# Mutating an antibody against UPF0235 protein B7Y04_06115

A lysine on a beta strand, in the company of histidines and an arginine, marks this site on the bacterial UPF0235 protein B7Y04_06115. The site also takes in a nonpolar stretch of strand, positively charged loops and the end of the chain. The binder is an antibody Fv. All structures and binding effects here are inferred by computation, not observed in experiments.

Target sequence: MPEWYRQNGNCITLTLHVQPGAKKTAVAGLHGEALKIRLAAPPVEGRANEALLRFIADTFKVPLRNVELKQGEQSRHKRVEIHGSQFNPDSLLD

Starting design: VH: QITLKESGPTLVKPTQTLTLTCTFSGFSVSISVVSFSWIRQPPGKALEWLASIDGNDDKYYNPSLKSRLTVTKDTSKNQVVLTMTNMDPVDTATYYCARLTMSPRQYWGQGTLVTVSS VL: DIQMTQSPSSLSTSVGDRVTITCRASQDIGDDLAWYQQKPGKAPKLLIYDATLLQSGVASRFSGSGSGTDFTFTISSLQPEDVATYFCQQRDDYQVTFGQGTKLEIK

Predicted structure:
């Protein structure tokens, strides 16, 4: 089991390393045991977090309200919960 | 599981166009936004990035060489193709294809030496 | 355009010695820096990614430090098999930039 996500029922929890200031938002592999995401948003707390949650919601095919930032509001190391997604997280590292 | 292999001519005459193909195994070039890059290294010199193409077919070129380069993707053959026009002896180098944007999961081809000589 | 300045260009030292190589980026690149080892006739081998993280299967004598613009690569105790060229690489979603390399030799 990869350590960057776990799934309990309808809830997927992601452990993320987020790098803002990129030209294009994308999954960029792993950062240790976290999923690395490069984020096309300025490194301004509110904008980066909003862009991250929208990217996750779009990727996991759920409404934005189903994606919650649980830890790391002011940190590059973040934990995010996703409710009600059928998306297979393993596909992000293809 | 994922491998990349460069193929194409090893000897090219000045002014000719070089075409190199990178063939992928264990990964489809069409199913990801991951970028594939062409990089060269003249004998004894530093690595130089040439071009990249991503899964959405967006293309990026080294500005100093942009007028000579074309990168394309052939999804039916699972290949990425580099074309470089007007070759010159200074373009003699080992040419690599690589997938470098998914750290730490990076993949390099073994490289192919292209000599430009009369 | 991001430029990478690597130093020194060559280094000759003894087995067991500590080796230090530096790279400086022309602008803040966060932790988007990798260190590679390259032996003659071979493709580069990734040693350190995201400035500080050791690639799987790479010996613990190799390490990286730094963030932003100043980065350091260290071999804590040089071994004979470490004779190679080492270089840093900054990646961007659109461009890849390499340092000029450091040729490492044993006296």
């Amino acid at each position: 089991m990869p350590e960057w996500y776990r799934q309990n029922g309808n809830c997927i929890t992601l452990t993320l390393h987020v790098q803002p200031g990129a030209k294009k938002t994308a999954v960029a592999g792993l950062h240790g045991e976290a999923l690395k995401i490069r984020l096309a948003a300025p490194p301004v707390e509110g904008r980066a977090n909003e862009a991250l949650l929208r990217f996750i919601a779009d990727t996991f095919k759920v409404p934005l309200r189903n994606v919650e930032l649980k830890q790391g509001e002011q940190s590059r190391h973040k934990r995010v919960e996703i409710h009600g997604s059928q998306f297979n997280p393993d596909s992000l590292l293809d | 599981q994922i491998t990349l292999k460069e193929s194409g001519p090893t000897l090219v005459k000045p002014t000719q166009t070089l075409t190199l193909t990178c063939t992928f195994s264990g990964f489809s070039v069409s199913i990801s936004v991951v970028s594939f890059s062409w990089i060269r290294q003249p004998p004894g010199k530093a690595l130089e990035w040439l071009a990249s193409i991503d899964g959405n077919d967006d293309k990026y070129y080294n500005p100093s060489l942009k007028s000579r380069l074309t990168v394309t993707k052939d999804t039916s053959k699972n290949q990425v193709v580099l074309t470089m026009t007007n070759m010159d002896p200074v373009d003699t180098a080992t040419y690599y294809c690589a997938r470098l944007t998914m750290s730490p999961r990076q993949y390099w081809g073994q490289g192919t030496l292209v000599t430009v000589s009369s | 355009d991001i430029q990478m300045t690597q130093s020194p260009s060559s280094l000759s030292t003894s087995v067991g010695d500590r080796v230090t190589i530096t790279c400086r980026a022309s602008q803040d690149i966060g932790d988007d820096l990798a260190w590679y080892q390259q032996k003659p006739g071979k493709a580069p081998k990734l040693l350190i990614y995201d400035a500080t993280l050791l690639q799987s299967g790479v010996a613990s004598r190799f390490s990286g430090s730094g963030s932003g613009t100043d980065f350091t690569f260290t071999i804590s105790s040089l071994q004979p098999e470490d004779v190679a060229t080492y270089f840093c690489q900054q990646r961007d979603d659109y461009q890849v930039t390499f340092g000029q390399g450091t040729k490492l030799e044993i006296k």

Numbering is sequential along each chain. Binder residues are labelled heavy-chain or light-chain, and all others belong to the target. Each step is built on, and compared with, the best design so far, called the reference.

## Step 1: heavy-chain M102F and light-chain L53F

Q: Does the variant with heavy-chain M102F and light-chain L53F retain, exceed or fall short of the starting design's binding?

A: It is predicted to exceed it. In CDR-H3, phenylalanine covers target V27, A28, G29 and L93, as methionine does. In CDR-L2, the new ring keeps leucine's contact with H31 and adds G32, while light-chain D92 loses its salt bridge to K23. Flat rings may suit these glycine-containing surfaces, but neither mutation is tested alone. Both carry forward.

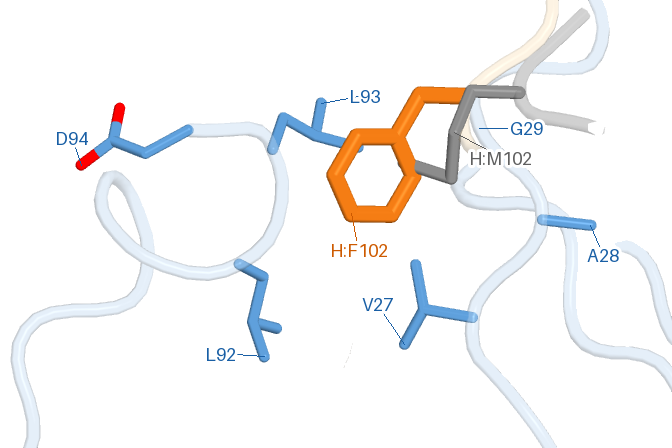
Heavy-chain M102F beside target V27, A28, G29 and L93, with the old side chain gray, the new one orange and target residues blue. Throughout, dashed lines are the polar contacts of just the one model drawn; only those that persist from model to model count as bonds in the text.

## Step 2: heavy-chain F102G and light-chain R91Y

Q: Is complex formation favoured or disfavoured by heavy-chain F102G with light-chain R91Y?

A: Strongly disfavoured, the prediction says. Glycine removes the ring lying against V27 to G29 and L93, and tyrosine replaces a CDR-L3 arginine near the similarly charged R38. The variant cannot be placed reliably on the target, so lost packing is only a plausible cause. The reference stands.

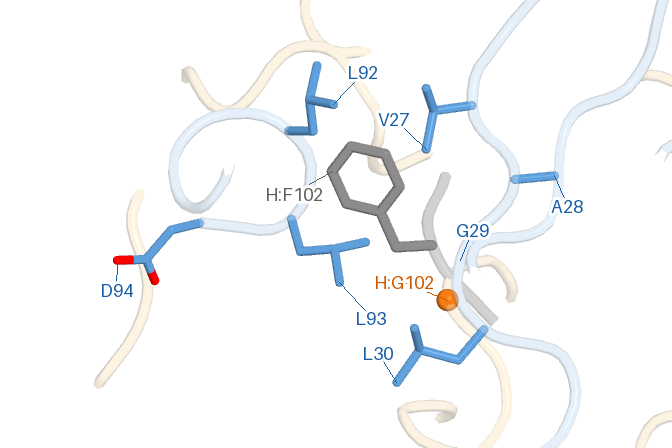
Heavy-chain F102G with target V27 to L30 and L92 to D94.

## Step 3: light-chain G30Y and D32Y

Q: Do light-chain G30Y and D32Y give better affinity than the reference has?

A: No, much poorer predicted affinity. In the reference's CDR-L1, light-chain G30 only grazes Q19, whereas light-chain D32 hydrogen-bonds to Q19 and forms salt bridges with K36 and R38. The tyrosines remove that charge and add bulk. Either could hurt, and no dependable structure emerges to settle it. Both are dropped.

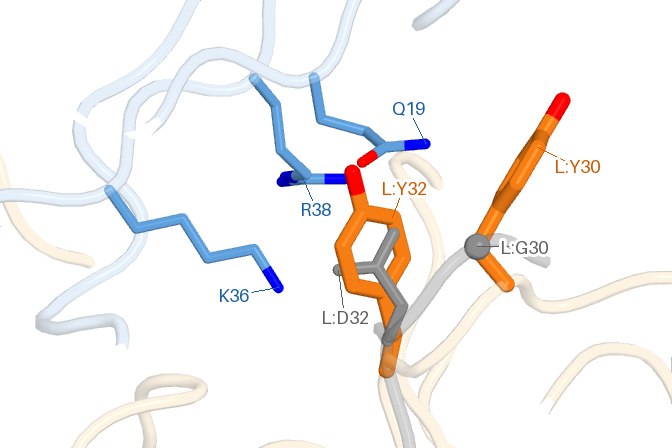
Light-chain D32Y and G30Y with target Q19, K36 and R38.

## Step 4: light-chain D50W

Q: Is light-chain D50W expected to increase affinity?

A: No; a large decrease is expected. This CDR-L2 aspartate hydrogen-bonds to H31 and rests against K36 in a salt bridge. The tryptophan variant's binding mode is uncertain, but a large neutral ring probably cannot substitute for a compact acid beside a lysine. Aspartate stays.

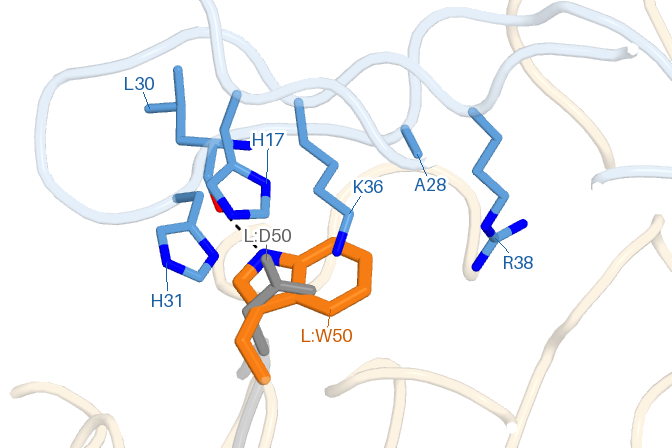
Light-chain D50W among target H17, H31, K36 and R38.

## Step 5: heavy-chain P104N

Q: Is heavy-chain P104N neutral as far as binding goes?

A: No, it is predicted to be beneficial. Proline in CDR-H3 simply leans on L30. Asparagine keeps that contact and hydrogen-bonds to the L30 backbone, and neighbouring heavy-chain S103 gains a bond to that backbone too. These bonds probably explain the gain, and the variant becomes the reference.

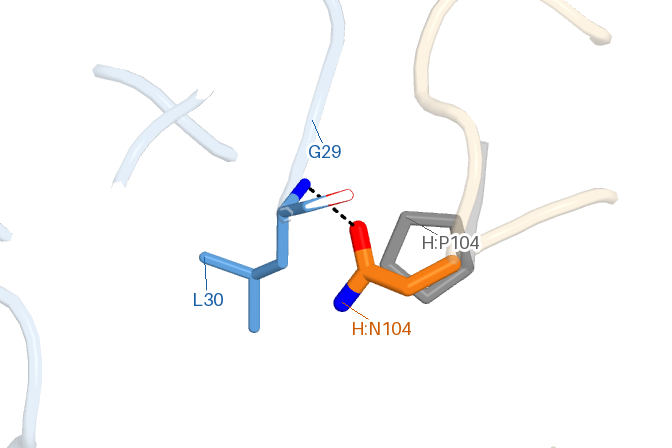
Heavy-chain P104N beside target G29 and L30.

## Step 6: heavy-chain F102R, light-chain D50L and F53M

Q: With heavy-chain F102R plus light-chain D50L and F53M, does binding match, exceed or fall short of the reference's?

A: Predicted binding falls far short. The mutations put a charge where a ring meets nonpolar V27 and L93, remove the acid paired with K36, and replace the ring against H31 and G32. No trustworthy complex results, and the blame cannot be divided. None is kept.

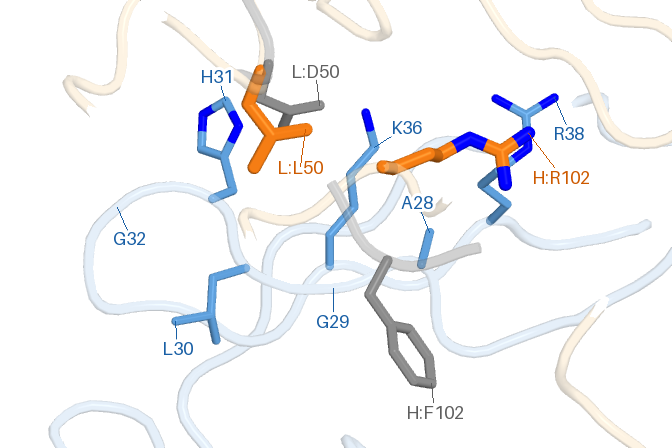
Heavy-chain F102R and light-chain D50L, laid onto the earlier design's pose, with target A28 to G32, K36 and R38.

## Step 7: heavy-chain V29L and F102M, light-chain F53L

Q: Do heavy-chain V29L and F102M with light-chain F53L favour or disfavour complex formation?

A: They strongly disfavour it in the model. Heavy-chain residue 29, in CDR-H1, has no lasting target contact in either form. The other mutations undo step 1: methionine keeps V27 to G29 but here misses L93, and leucine keeps H31 but loses G32. Light-chain D31 and Y49 also lose packing. This supports the value of the rings, although heavy-chain V29L may contribute. The reference is unchanged.

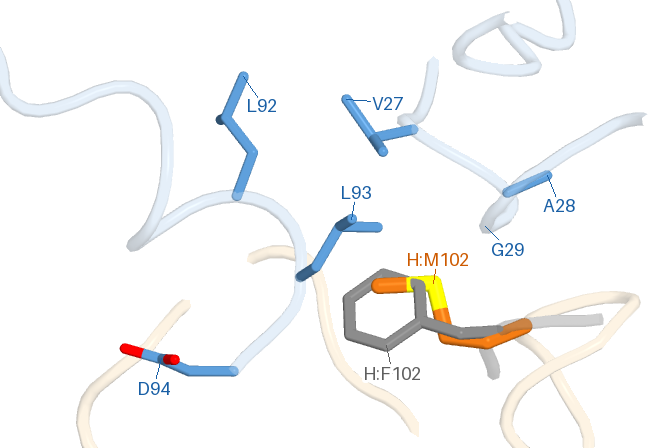
Heavy-chain F102M with target V27 to G29 and L92 to D94.

## Step 8: heavy-chain T101Q, light-chain G30D and D32N

Q: Does heavy-chain T101Q with light-chain G30D and D32N improve on the reference's affinity?

A: Yes, computed affinity is better. Where threonine in CDR-H3 only brushes V27 and A28, glutamine hydrogen-bonds to the V27 backbone. Light-chain D30 gains a salt bridge to R76, while light-chain N32 gives up the bridges to K36 and R38 but hydrogen-bonds to Q19 and K36. Light-chain D31 trades H17, H31 and K36 for Q19. The rearranged polar network seems to fit better overall, and all three mutations carry forward.

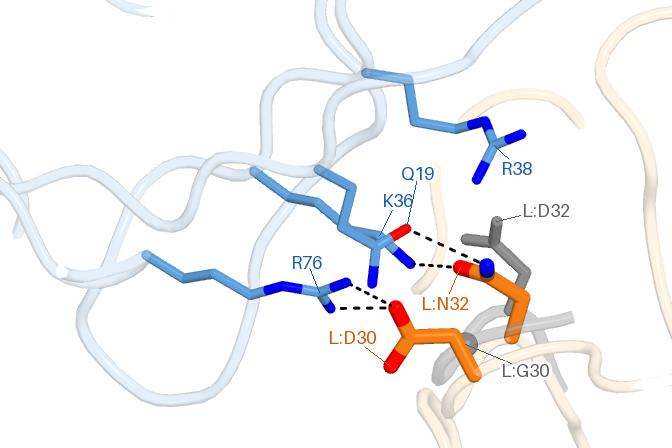
Light-chain D32N and G30D with target Q19, K36, R38 and R76.

## Step 9: heavy-chain F102I

Q: Should heavy-chain F102I be expected to raise affinity?

A: No; a decrease is expected. Isoleucine holds V27 and G29 but loses A28 and L93, and heavy-chain R105 loses its bond to the L93 backbone. Being nonpolar is apparently not enough, as the shorter, branched side chain does not span strand and helix. Phenylalanine stays.

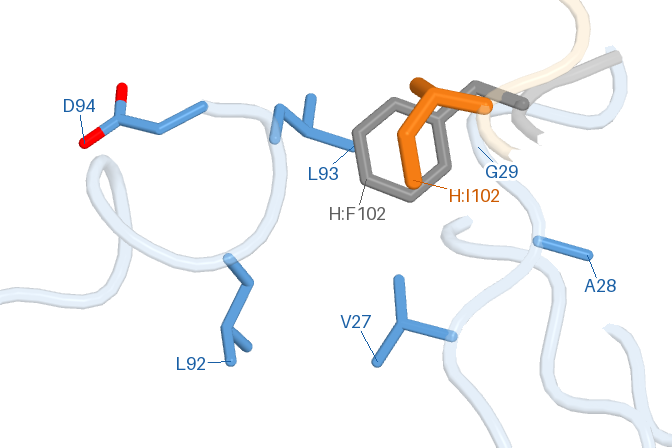
Heavy-chain F102I beside target V27, A28, G29 and L93.

## Step 10: light-chain R91V and Y94Q

Q: Are light-chain R91V and Y94Q together neutral for binding?

A: Yes, about neutral by prediction. In CDR-L3, neither arginine nor valine at light-chain 91 engages the target consistently. Glutamine loses tyrosine's contact with K24 but stays against K23 and hydrogen-bonds to it, perhaps an even trade. The pair is not adopted.

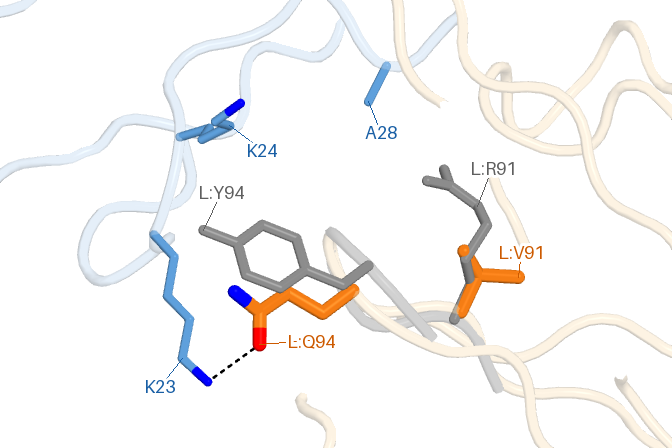
Light-chain Y94Q and R91V with target K23, K24 and A28.

## Step 11: heavy-chain N56D, F102Y and N104D

Q: Does the heavy-chain N56D, F102Y and N104D variant retain, exceed or fall short of the reference's binding?

A: It is predicted to retain it. Heavy-chain D56 in CDR-H2 turns a faint contact with K24 into a salt bridge. Tyrosine preserves the ring's packing and bonds to the L92 backbone, and heavy-chain D104 still bonds to the L30 backbone. However, heavy-chain S103 and R105 lose bonds to L30 and L93 respectively, which may cancel the gains. The reference stands.

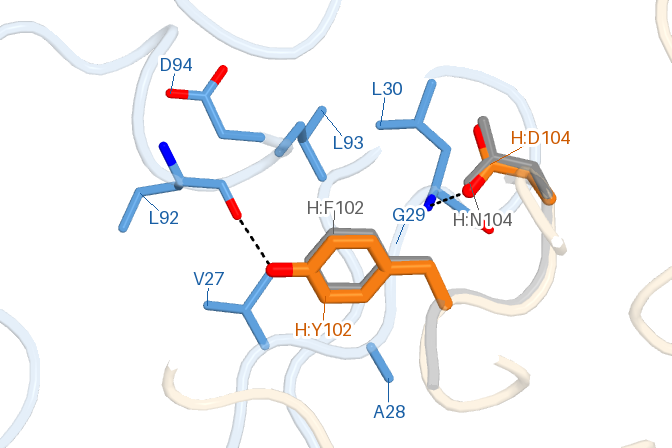
Heavy-chain F102Y and N104D with target V27 to L30 and L92 to D94.

## Step 12: heavy-chain R105V

Q: Is complex formation favoured or disfavoured by heavy-chain R105V?

A: Heavily disfavoured, as modelled. The long CDR-H3 arginine hydrogen-bonds to the L93 backbone, whereas valine makes no persistent contact. Heavy-chain R99 and S103 also lose bonds to the backbone of D94 and A28 respectively, suggesting that the arginine helps seat the whole loop. It is retained.

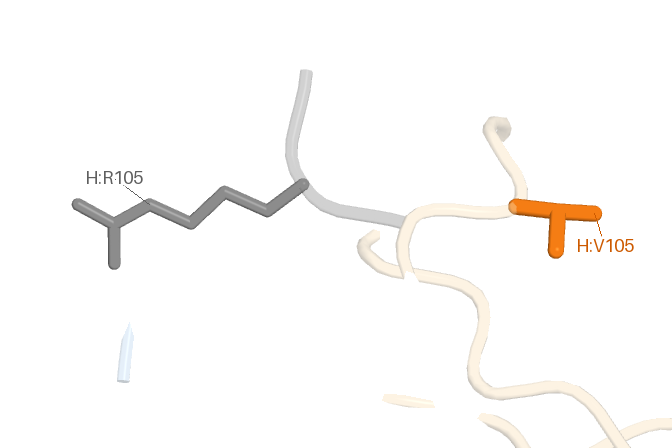
Heavy-chain R105V, with the old binder laid onto the new pose and no target residue near enough to draw.

## Step 13: heavy-chain N104Y

Q: Does heavy-chain N104Y give better affinity than the reference has?

A: No, poorer predicted affinity. Tyrosine touches more of the target, adding G29 and L93 to L30, but forfeits asparagine's bond to the L30 backbone. That bond appears to be worth more than the extra packing, and asparagine stays.

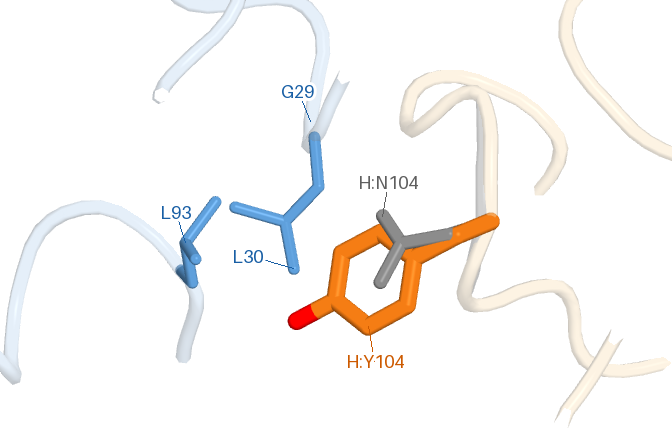
Heavy-chain N104Y with target G29, L30 and L93.

## Step 14: heavy-chain F102G

Q: Is heavy-chain F102G alone expected to increase affinity?

A: No; a large decrease is expected. Packing across V27 to G29 and L93 shrinks to a glancing contact with A28 and G29. This isolates a mutation from step 2, on a later reference, and suggests that the ring is an anchor. Glycine is rejected.

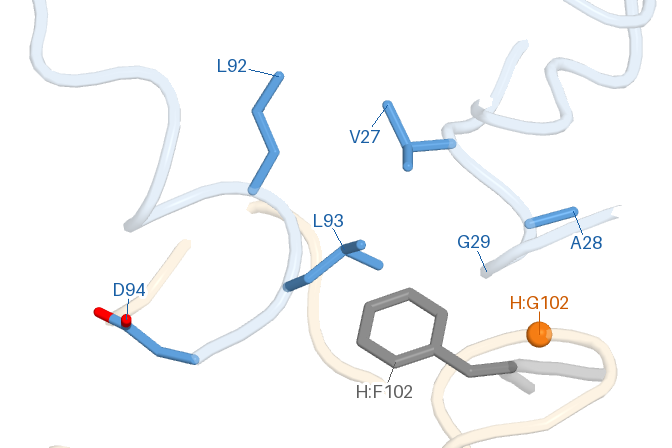
Heavy-chain F102G beside target V27, A28, G29 and L93.

## Step 15: heavy-chain F27R and D54W, light-chain Y49H

Q: Is the combination of heavy-chain F27R and D54W with light-chain Y49H neutral for binding?

A: No, it is predicted to be detrimental. Heavy-chain residue 27 in CDR-H1 hardly reaches D94 either way. Tryptophan in CDR-H2 swaps a salt bridge with K24 for packing against K24 and A26, and the framework histidine loses most of tyrosine's contact with L30. Hydrogen bonds from heavy-chain Y60 to K24 and light-chain D50 to H31 also disappear. Any of these losses could matter, and the set is discarded.

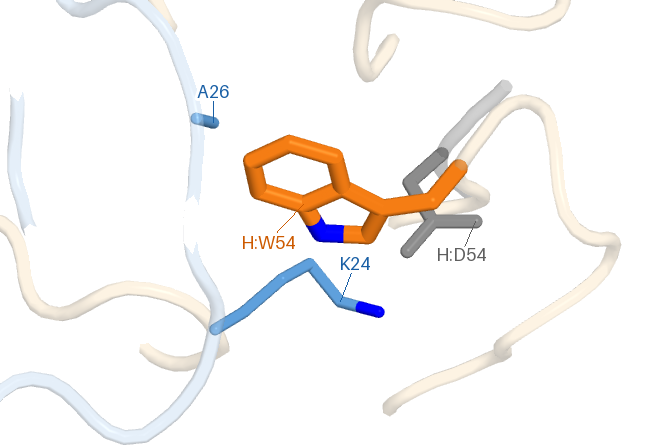
Heavy-chain D54W with target K24 and A26.

## Step 16: heavy-chain N104W

Q: Does the heavy-chain N104W variant match, exceed or fall short of the reference's binding?

A: It falls far short in the prediction. Tryptophan still lies against L30 but lacks the bond to its backbone, and heavy-chain S103 loses its hydrogen bonds to A28. The bulky ring probably disturbs the loop's pairing with the target strand. Asparagine stays.

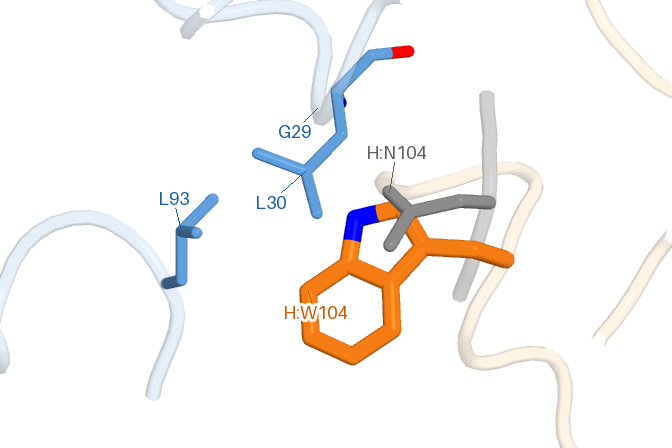
Heavy-chain N104W with target G29, L30 and L93.

## Step 17: heavy-chain F27N and G55L, light-chain Y94S and Q95S

Q: Is complex formation favoured or disfavoured by heavy-chain F27N and G55L with light-chain Y94S and Q95S?

A: Favoured, by prediction. Heavy-chain N27 loses a marginal contact with D94, against which heavy-chain V29 now settles. Heavy-chain 55 and light-chain 95 have no stable target contact before or after. Light-chain S94 only skims K23, where tyrosine covers K23 and K24, and heavy-chain Y60 loses its bond to K24. The contacts do not explain the gain, but all four mutations carry forward.

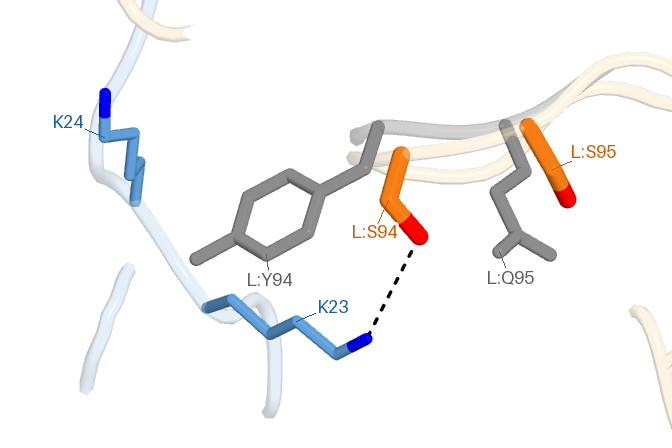
Light-chain Y94S and Q95S with target K23 and K24.

## Step 18: light-chain S94E

Q: Does light-chain S94E give better affinity than the reference has?

A: No, predicted affinity is about equal. Glutamate replaces serine's slight touch on K23 with packing and a salt bridge. The cost of drawing both charges out of water may offset their attraction. Serine stays.

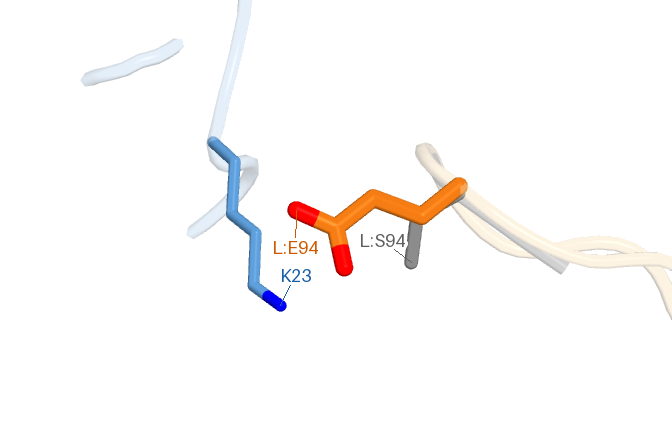
Light-chain S94E beside target K23.

## The resulting design

The best design overall comes from step 17 and is predicted to bind far better than the start, with a confidently modelled interface. It carries heavy-chain F27N, G55L, T101Q, M102F and P104N, and light-chain G30D, D32N, L53F, Y94S and Q95S.

Final sequence: VH: QITLKESGPTLVKPTQTLTLTCTFSGNSVSISVVSFSWIRQPPGKALEWLASIDLNDDKYYNPSLKSRLTVTKDTSKNQVVLTMTNMDPVDTATYYCARLQFSNRQYWGQGTLVTVSS VL: DIQMTQSPSSLSTSVGDRVTITCRASQDIDDNLAWYQQKPGKAPKLLIYDATFLQSGVASRFSGSGSGTDFTFTISSLQPEDVATYFCQQRDDSSVTFGQGTKLEIK

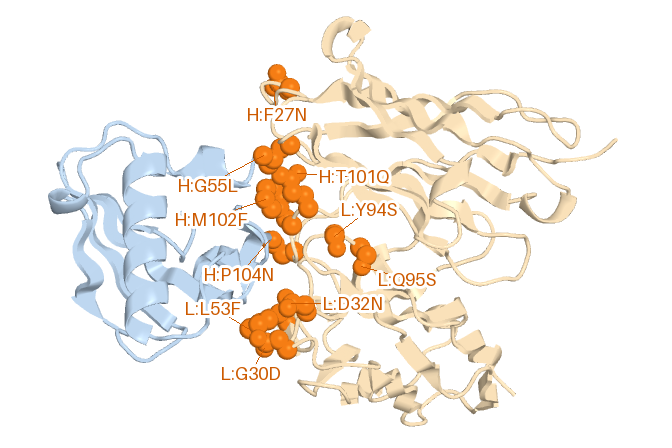
The whole final complex, with the target pale blue, the binder pale orange and side chains that differ from the start as orange spheres.

## What this target wants from a binder

The predictions favour a CDR-H3 fitted closely to the V27 to L30 strand. Heavy-chain 102 does best with an aromatic ring that also reaches L93: phenylalanine, or possibly tyrosine, which is tested only in combination. Heavy-chain S103 pairs with the A28 backbone, heavy-chain 104 prefers a small polar side chain bonded to the L30 backbone, and heavy-chain R105 ties the loop to L93.

Around this core, they favour an acid at light-chain 50 for K36 and H31. The best design also places a ring at light-chain 53 against H31 and G32, polar groups at light-chain 30 to 32 facing R76, Q19 and K36, and acids at heavy-chain 54 and 58 for K24 and light-chain 93 for R38, though none of these is tested alone. Light-chain 94 tolerates several side chains.

The predictions argue against shrinking heavy-chain 102 or 105 and against large rings at heavy-chain 104 or light-chain 50. They also give no reason to count on an added salt bridge to K23 or K24 for tighter binding.